The target was a PDZ domain of human membrane-associated guanylate kinase, WW and PDZ domain-containing protein 2.

Target sequence: STTLKKSNMGFGFTIIGGDEPDEFLQVKSVIPDGPAAQDGKMETGDVIVYINEVCVLGHTHADVVKLFQSVPIGQSVNLVLCRGY

Starting antibody Fv, with VH and VL each numbered sequentially: VH: QVQLQESGAELMKPGASVKLSCKTSGYTFTSSNMEWLKQRPGHGLEWVGEIITRSGITKYNEKFKGRATFTADTSSNMAYMQLSSLTTEDSAIYYCARLATKEPLGMDYWGQGTSVTVSS VL: DIVMTQSPSSLSVSAGEKVTLSCKSSQSLLSSLVLKNILAWYQQKPGQAPKLLIYGASTRYSGVPDRFTGSGSGTDFTLTISSVQAEDLAVYYCQNPLTPPETFGAGTKLELK

In silico complex, binder last:
């Protein structure tokens, strides 16, 4: 679990996957000097499971992009991530 | 083939409520969001809101909040929009549209539109 | 709300001419999550529902002819039709599909002389 505050540069990570509801959304990269990098908990390949108590397993790429985009700059989100071995 | 079939034209009186339907076929209904849009002559396209058909989570344009209600029936692949407290400014063509399932965002399939006329 | 400003409001051209339609957003449409400009263009012919032409600012939707080109970034976007044909007579809308509430430009009407 981690909490990230949205900055002018977003949350400081990019995503892949979720083109279909059965595909998980995963962290593609963590942007140097951004919120996720400063937090230090997120890694490439992490599966995004929850955003602010909403389970996003089964949500599409488009759903999640819009969800993160709707967060105002300066506001935080809680993320629950799942990491493989 | 993806198809969105909307219900027929409605003639309504001010103060009434209307419920519009959007029947989908040719894709997995729960795989995408359903968007609702309003189009009046001279006012272009206006987003009414959306429903995430898998979860029932809704988002409404503030202009319609409290008057618009979206529902979805996954057993029949039907999406619905109810609009209450109608005024003549609600006279428009209303579209349902599917949010594309792949990045980036866009509405790739649209219903044919339902004309709603509100007259005193 | 993000305001989408389209210009011109209407345009009358001869067949075969190149046209460029402008769309400006009041805020950047660059998504930091996917590192792409999230802007859509739609074509609406009389009596029909809109059809998706361009998504991601510059990617043609399936079946859209090569003469349609989307470009731009940040807040300034264009749709170019390299050689206008009779079937291109329509109203063209740009859309912010990213930041709720989703918003559309007022449209550009393309007519043949």
């Amino acid at each position: 679990s981690t909490t990230l505050k949205k900055s002018n540069m977003g949350f400081g990570f990019t995503i892949i996957g979720g083109d279909e509801p059965d595909e998980f959304l995963q962290v593609k990269s963590v942007i140097p000097d951004g919120p996720a990098a400063q937090d230090g908990k997120m890694e490439t390949g992490d599966v995004i499971v929850y955003i602010n108590e909403v389970c996003v397993l089964g949500h599409t790429h488009a759903d999640v992009v819009k969800l993160f985009q709707s967060v105002p700059i300066g506001q935080s989100v809680n993320l629950v991530l799942c990491r493989g071995y | 083939q993806v198809q969105l079939q909307e219900s027929g034209a409605e003639l309504m009186k001010p103060g009434a409520s209307v419920k519009l339907s959007c029947k989908t076929s040719g894709y997995t209904f729960t795989s995408s969001n359903m968007e609702w849009l309003k189009q009046r002559p001279g006012h272009g396209l206006e987003w009414v809101g959306e429903i995430i058909t898998r979860s029932g989570i809704t988002k409404y344009n503030e202009k319609f909040k409290g008057r618009a209600t979206f529902t979805a029936d996954t057993s029949s692949n039907m999406a619905y929009m109810q609009l209450s407290s109608l005024t003549t400014e609600d006279s428009a063509i209303y579209y349902c549209a599917r949010l594309a399932t792949k990045e980036p965002l866009g509405m790739d399939y649209w219903g044919q539109g339902t004309s709603v006329t509100v007259s005193s | 709300d993000i305001v989408m400003t389209q210009s011109p409001s209407s345009l009358s051209v001869s067949a075969g001419e190149k046209v460029t339609l402008s769309c400006k957003s009041s805020q950047s449409l660059l998504s930091s999550l996917v590192l792409k400009n999230i802007l859509a263009w739609y074509q609406q012919k009389p009596g029909q529902a809109p059809k998706l032409l361009i998504y991601g600012a510059s990617t043609r939707y399936s079946g859209v002819p090569d003469r349609f080109t989307g470009s731009g970034s940040g807040t300034d976007f264009t749709l170019t039709i390299s050689s206008v044909q009779a079937e291109d007579l329509a109203v063209y809308y740009c859309q912010n599909p990213l930041t709720p509430p989703e918003t559309f430009g007022a449209g550009t009407k393309l007519e043949l002389k």

Every structure and binding outcome described here was predicted by computation, not measured.

The first mutant carried VH N33R+I52Y+L99F and VL P97Y, and was predicted to bind more loosely than the starting design, which remained the incumbent. VH Leu99 had packed against target Ala62, while the other three residues grazed the same helix. Four larger side chains may have crowded it, but no reliable pose emerged to show this.

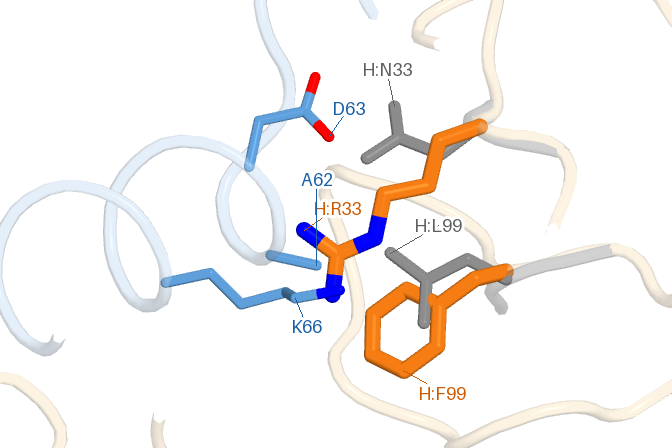
VH L99F and N33R overlaid on the earlier pose near target Ala62, Asp63 and Lys66, with old side chains gray, new ones orange and target residues blue. Dashes in these pictures mark polar contacts in a single prediction; the text follows the consensus of the predictions, so the two can differ.

With VH S31T+E103Y and VL L33I+P97R, the antibody was expected to bind less avidly. VL Leu33 had packed against target Phe13 and Phe68 and shared a backbone hydrogen bond with Ile15. Isoleucine branches closer to the backbone and might have fitted less well, although the pose was uncertain and any of the four mutations could have been responsible.

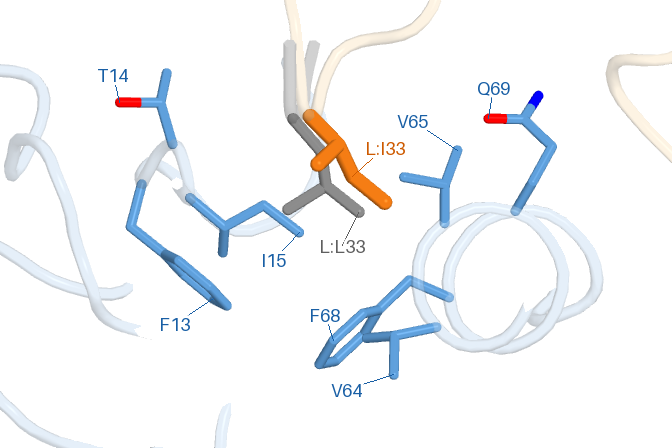
VL L33I overlaid on the earlier pose near target Phe13, Ile15 and Phe68.

With VH R54Y and VL S31W in place, predicted binding fell. VH Arg54 had hydrogen-bonded to the backbone of target Gly58, and VL Ser31 had just reached target Val65. Tyrosine may have lacked arginine's flexible reach, or tryptophan may have been too bulky; the mutant had no dependable pose to settle it.

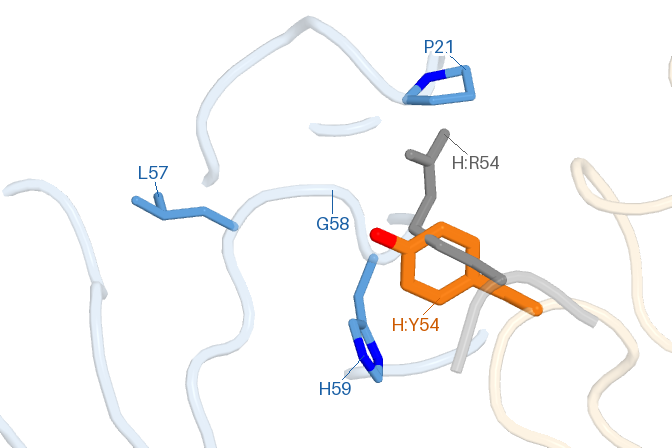
VH R54Y beside target Gly58 and His59.

After VL L35E, predicted binding improved, and this mutant became the incumbent. The glutamate in CDR-L1 packed against target Thr14 as leucine had, while VL Leu33 gained packing on target Ile15 and Val65. An acid plausibly suited this spot because the positively charged target Lys28 lay nearby.

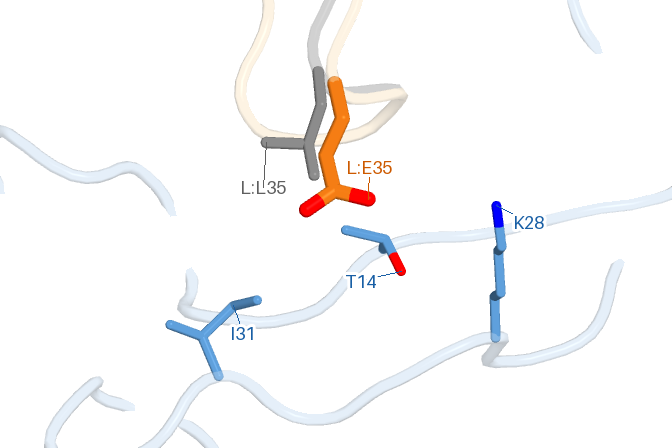
VL L35E with target Thr14, Lys28 and Ile31.

VH E50Y, placed in the incumbent, shifted predicted binding unfavorably and was dropped. Glu50 in CDR-H2 had formed a salt bridge with target Lys66, which neutral tyrosine could not reproduce. The new pose was unreliable, but in these surroundings the ring apparently did not make up for the lost charge.

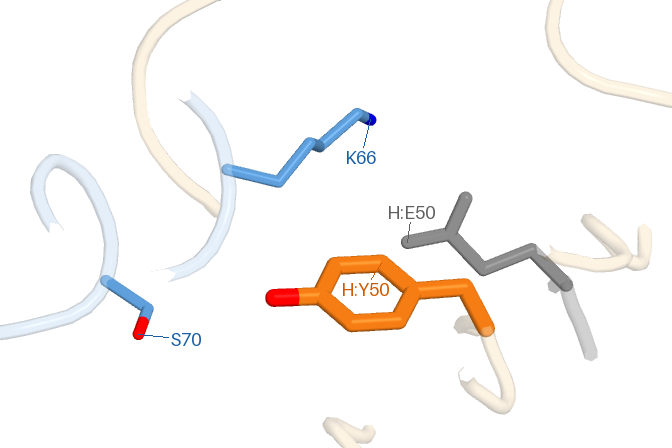
VH E50Y near target Lys66 and Ser70.

The modelled interface for VH E50L+L105S and VL S32K+L98P was far worse than the incumbent's, with no trustworthy pose. The mutations removed the same salt bridge and replaced two leucines lying on the target helix, VH Leu105 at Ala62 and Lys66, and VL Leu98 at Gln69. They also replaced VL Ser32, which had hydrogen-bonded to the backbone of target Met9. The losses probably added up.

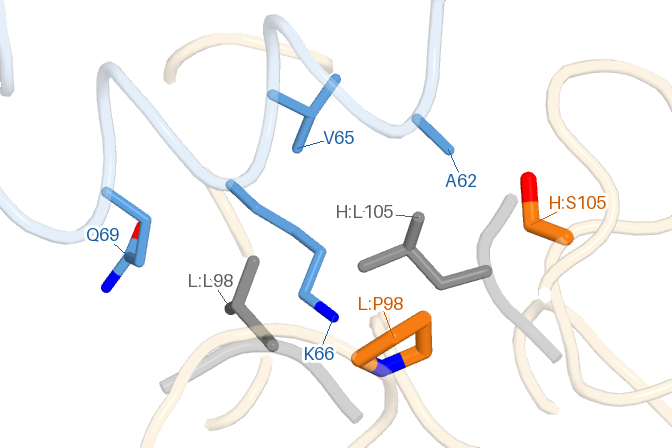
VH L105S and VL L98P overlaid on the earlier pose along target Ala62, Val65, Lys66 and Gln69.

Next came VH E103R and VL V34N, giving a binder predicted to be far looser than the incumbent. VH Glu103 had no persistent target contact at this stage, while VL Val34 packed against target His61. Reversing a charge or making a nonpolar contact polar could each have hurt, but without a credible pose the size of the drop went unexplained.

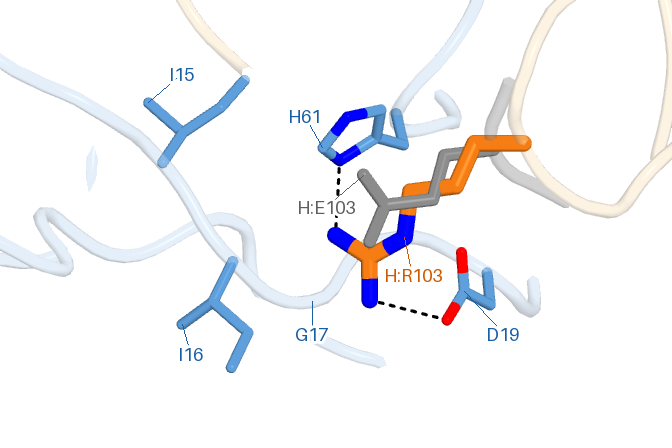
VH E103R near target Asp19 and His61.

With VH N33L+E50Y+A100G+L105I, the antibody was expected to bind more avidly, and all four mutations were kept. VH Leu33 and Tyr50 both packed against target Lys66, replacing a hydrogen bond to target Asp63 and the salt bridge, respectively. VH Ile105 lay on target Ala62 and Val65 rather than Ala62 and Lys66, and Gly100 grazed Ala62 as alanine had. VH Ile52 gained packing on target Asp63 and Leu67, and VH Ile57 on target Val54, although VL Val34 lost its packing on His61.

E50Y had been unfavorable alone, so its effect seemed to depend on its neighbors. Lysine has a long hydrocarbon stem, which leucine and tyrosine may have covered well together.

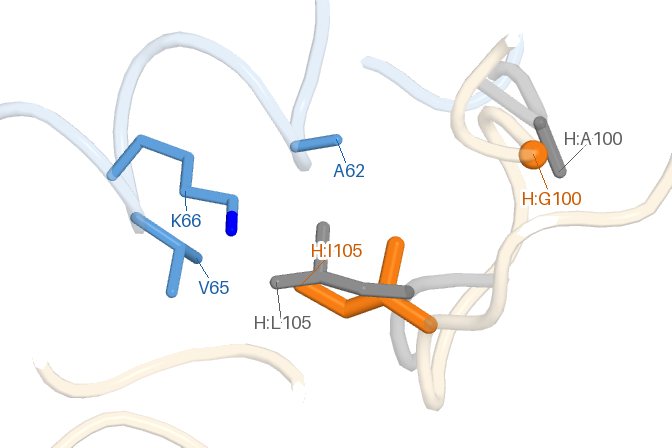
VH L105I and A100G beside target Ala62, Val65 and Lys66.

With VL L98Q in place, predicted binding fell, and the incumbent stayed. Leu98 in CDR-L3 had packed against target Val65, Lys66 and Gln69, whereas glutamine kept only Gln69. In this version of the loop, the lost nonpolar coverage seemingly outweighed new packing between VH Leu99 and target Ala62.

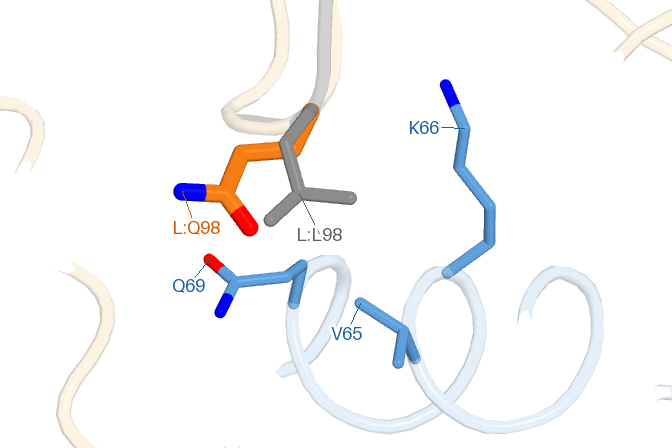
VL L98Q facing target Val65, Lys66 and Gln69.

After VH Y50V+I52P+S55K+K102R, predicted binding was greatly reduced. VH Tyr50 and Ile52 had covered target Lys66, Asp63 and Leu67, whereas Ser55 and Lys102 made only glancing contacts. Valine would have shortened the reach toward the helix, and proline could have distorted CDR-H2, though no convincing pose was available to check either idea.

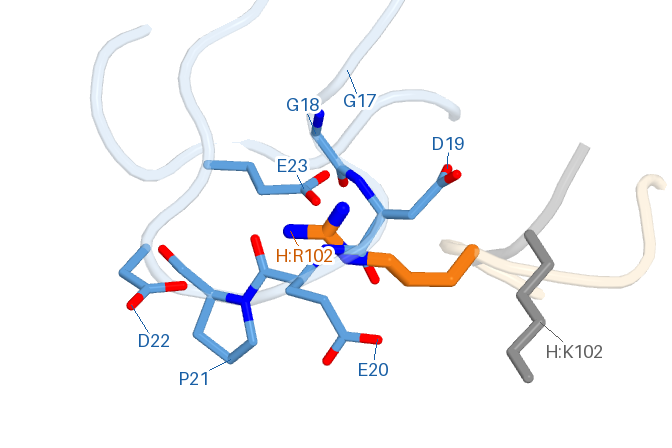
VH K102R overlaid on the earlier pose near target Asp19 and Glu20.

VH S31T+I52L+L99Y and VL L33Y, added to the incumbent, shifted predicted binding unfavorably. VL Tyr33 kept the backbone hydrogen bond to target Ile15 and reached Phe11 and Gln69, but gave up leucine's packing on Phe13 and Ile15. VH Thr31 gained target Pro21, Leu52 traded target Asp63 for His59, and Tyr99 added target Ala62. Elsewhere, VH Glu103 lost its hydrogen bond and packing with target His61. The new contacts apparently did not repay the lost ones.

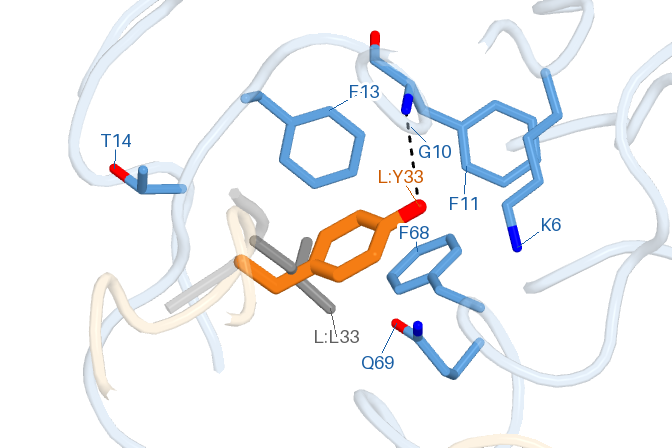
VL L33Y among target Phe11, Phe13, Phe68 and Gln69.

The modelled interface for VL L33F+P97E was far worse than the incumbent's, and its pose was unresolved. VL Leu33 had nestled among target Phe13, Ile15, Val65 and Phe68, while the backbone of VL Pro97 hydrogen-bonded to target Lys66. Isoleucine, tyrosine and phenylalanine at VL 33 had now all appeared in poorer mutants, suggesting a pocket shaped for leucine, although none was tested alone.

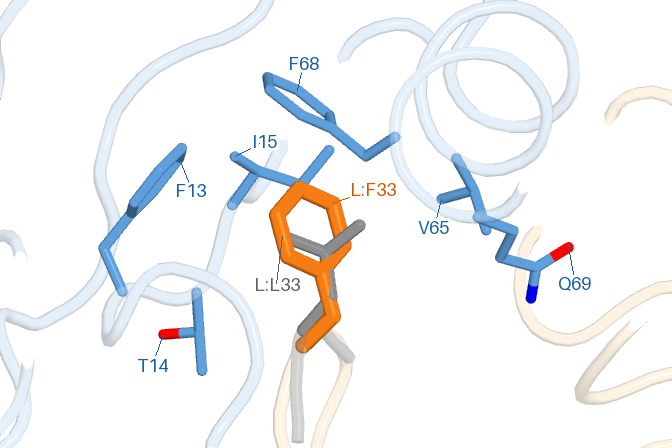
VL L33F among target Phe13, Ile15, Val65 and Phe68.

VL S32Y+P97L+L98Q+P100M came next, and the result was a predicted tighter binder that became the incumbent. VL Tyr32 packed against target Met9 in place of serine's hydrogen bond. The backbones of VL Leu97 and Gln98 both hydrogen-bonded to target Gln69, and VL Met100 packed on target Lys66, Gln69 and Ser70, where proline had made little contact. L98Q had been unfavorable alone, so replacing two prolines may have let CDR-L3 resettle, with methionine supplying some of the lost coverage.

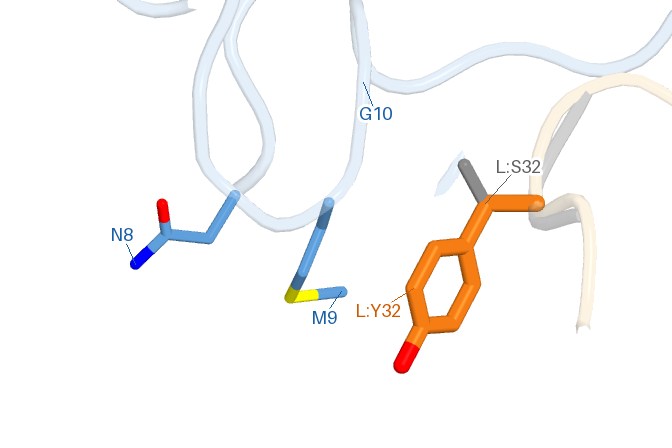
VL S32Y beside target Asn8, Met9 and Gly10.

With VH L99D and VL L30Y, the antibody was expected to bind more avidly, and both were carried forward. VH Leu99 in CDR-H3 had by then only skimmed target Ala62 and Lys66, whereas aspartate formed a salt bridge with Lys66. VL 30 made no lasting target contact before or after, though VL Tyr32 gained packing on target Ile31. The salt bridge was the more direct explanation, but the two mutations were never separated.

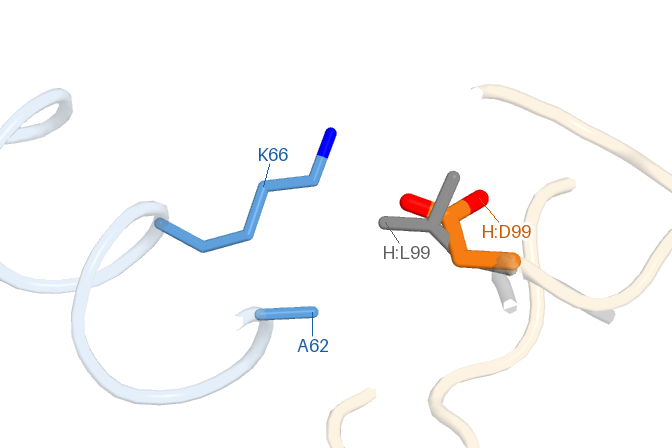
VH L99D near target Ala62 and Lys66.

With VH Y50K+S55R+K102R and VL V34T in place, predicted binding fell sharply. VH Tyr50 had packed against target Lys66 and hydrogen-bonded to its backbone, so lysine there risked repulsion between like charges. VH Ser55 had hydrogen-bonded to target His59, VH Lys102 had packed on target Asp19, and VL Val34 had made only light contacts. With no reliable pose, the cause stayed uncertain.

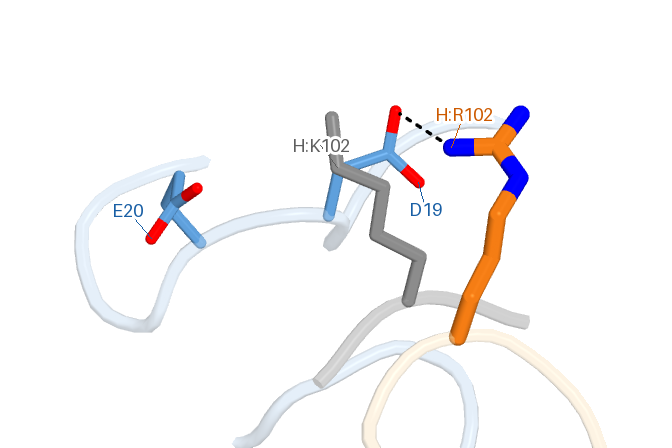
VH K102R near target Asp19 and Glu20.

After VH P104R, predicted binding improved, and the mutation was kept. Pro104 had packed against target Val65, yet arginine made no steady target contact. VH Ile105 gained packing on Val65 and VH Leu33 on target Ala62, while VL Met100 lost target Gln69 and VH Glu103 approached the like-charged target Asp19. Removing proline may have relaxed CDR-H3, but the contacts did not clearly explain the gain.

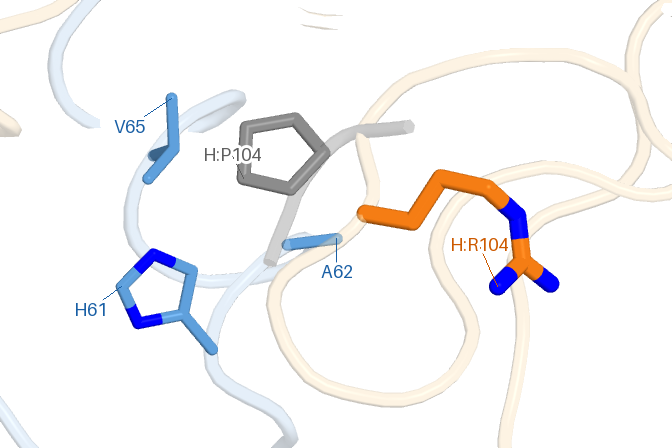
VH P104R near target His61, Ala62 and Val65.

This last incumbent was the best design overall, predicted to bind far better than the starting antibody, with a confidently modelled interface.

Final sequence: VH: QVQLQESGAELMKPGASVKLSCKTSGYTFTSSLMEWLKQRPGHGLEWVGYIITRSGITKYNEKFKGRATFTADTSSNMAYMQLSSLTTEDSAIYYCARDGTKERIGMDYWGQGTSVTVSS VL: DIVMTQSPSSLSVSAGEKVTLSCKSSQSLYSYLVEKNILAWYQQKPGQAPKLLIYGASTRYSGVPDRFTGSGSGTDFTLTISSVQAEDLAVYYCQNLQTMPETFGAGTKLELK

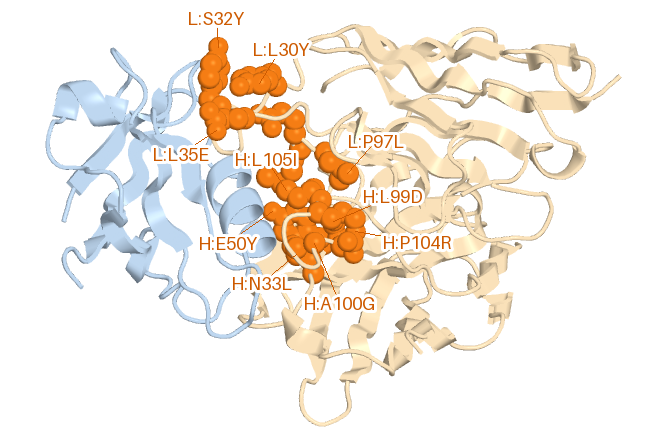
The final complex, with the target pale blue, the binder pale orange and side chains that differ from the start as orange spheres.

Taken together, the predictions favored surrounding target Lys66 with acids for its charge (VH Glu35, VH Asp99 and VL Glu102) and hydrophobic side chains for its stem (VH Leu33 and Tyr50). They favored leucine at VL 33, tucked among target Phe13, Ile15, Val65 and Phe68 and hydrogen-bonded backbone to backbone with Ile15. Isoleucines at VH 52, 57 and 105 covered target Leu67 and Val65, and VL Tyr32 covered Met9 and Ile31. Polar partners completed the final model: VL Glu35 paired with target Lys28, VH Lys102 with Glu20, VH Arg54 with the Gly58 backbone, VH Ser55 with His59, and the CDR-L3 backbone with Gln69.

The predictions argued against aromatic rings at VL 33, bulky rings at VH 99 and positive charge facing Lys66, although that evidence came from combined mutations. They also disfavored giving up the VH 50 salt bridge or the VL 98 packing unless neighboring residues changed to compensate.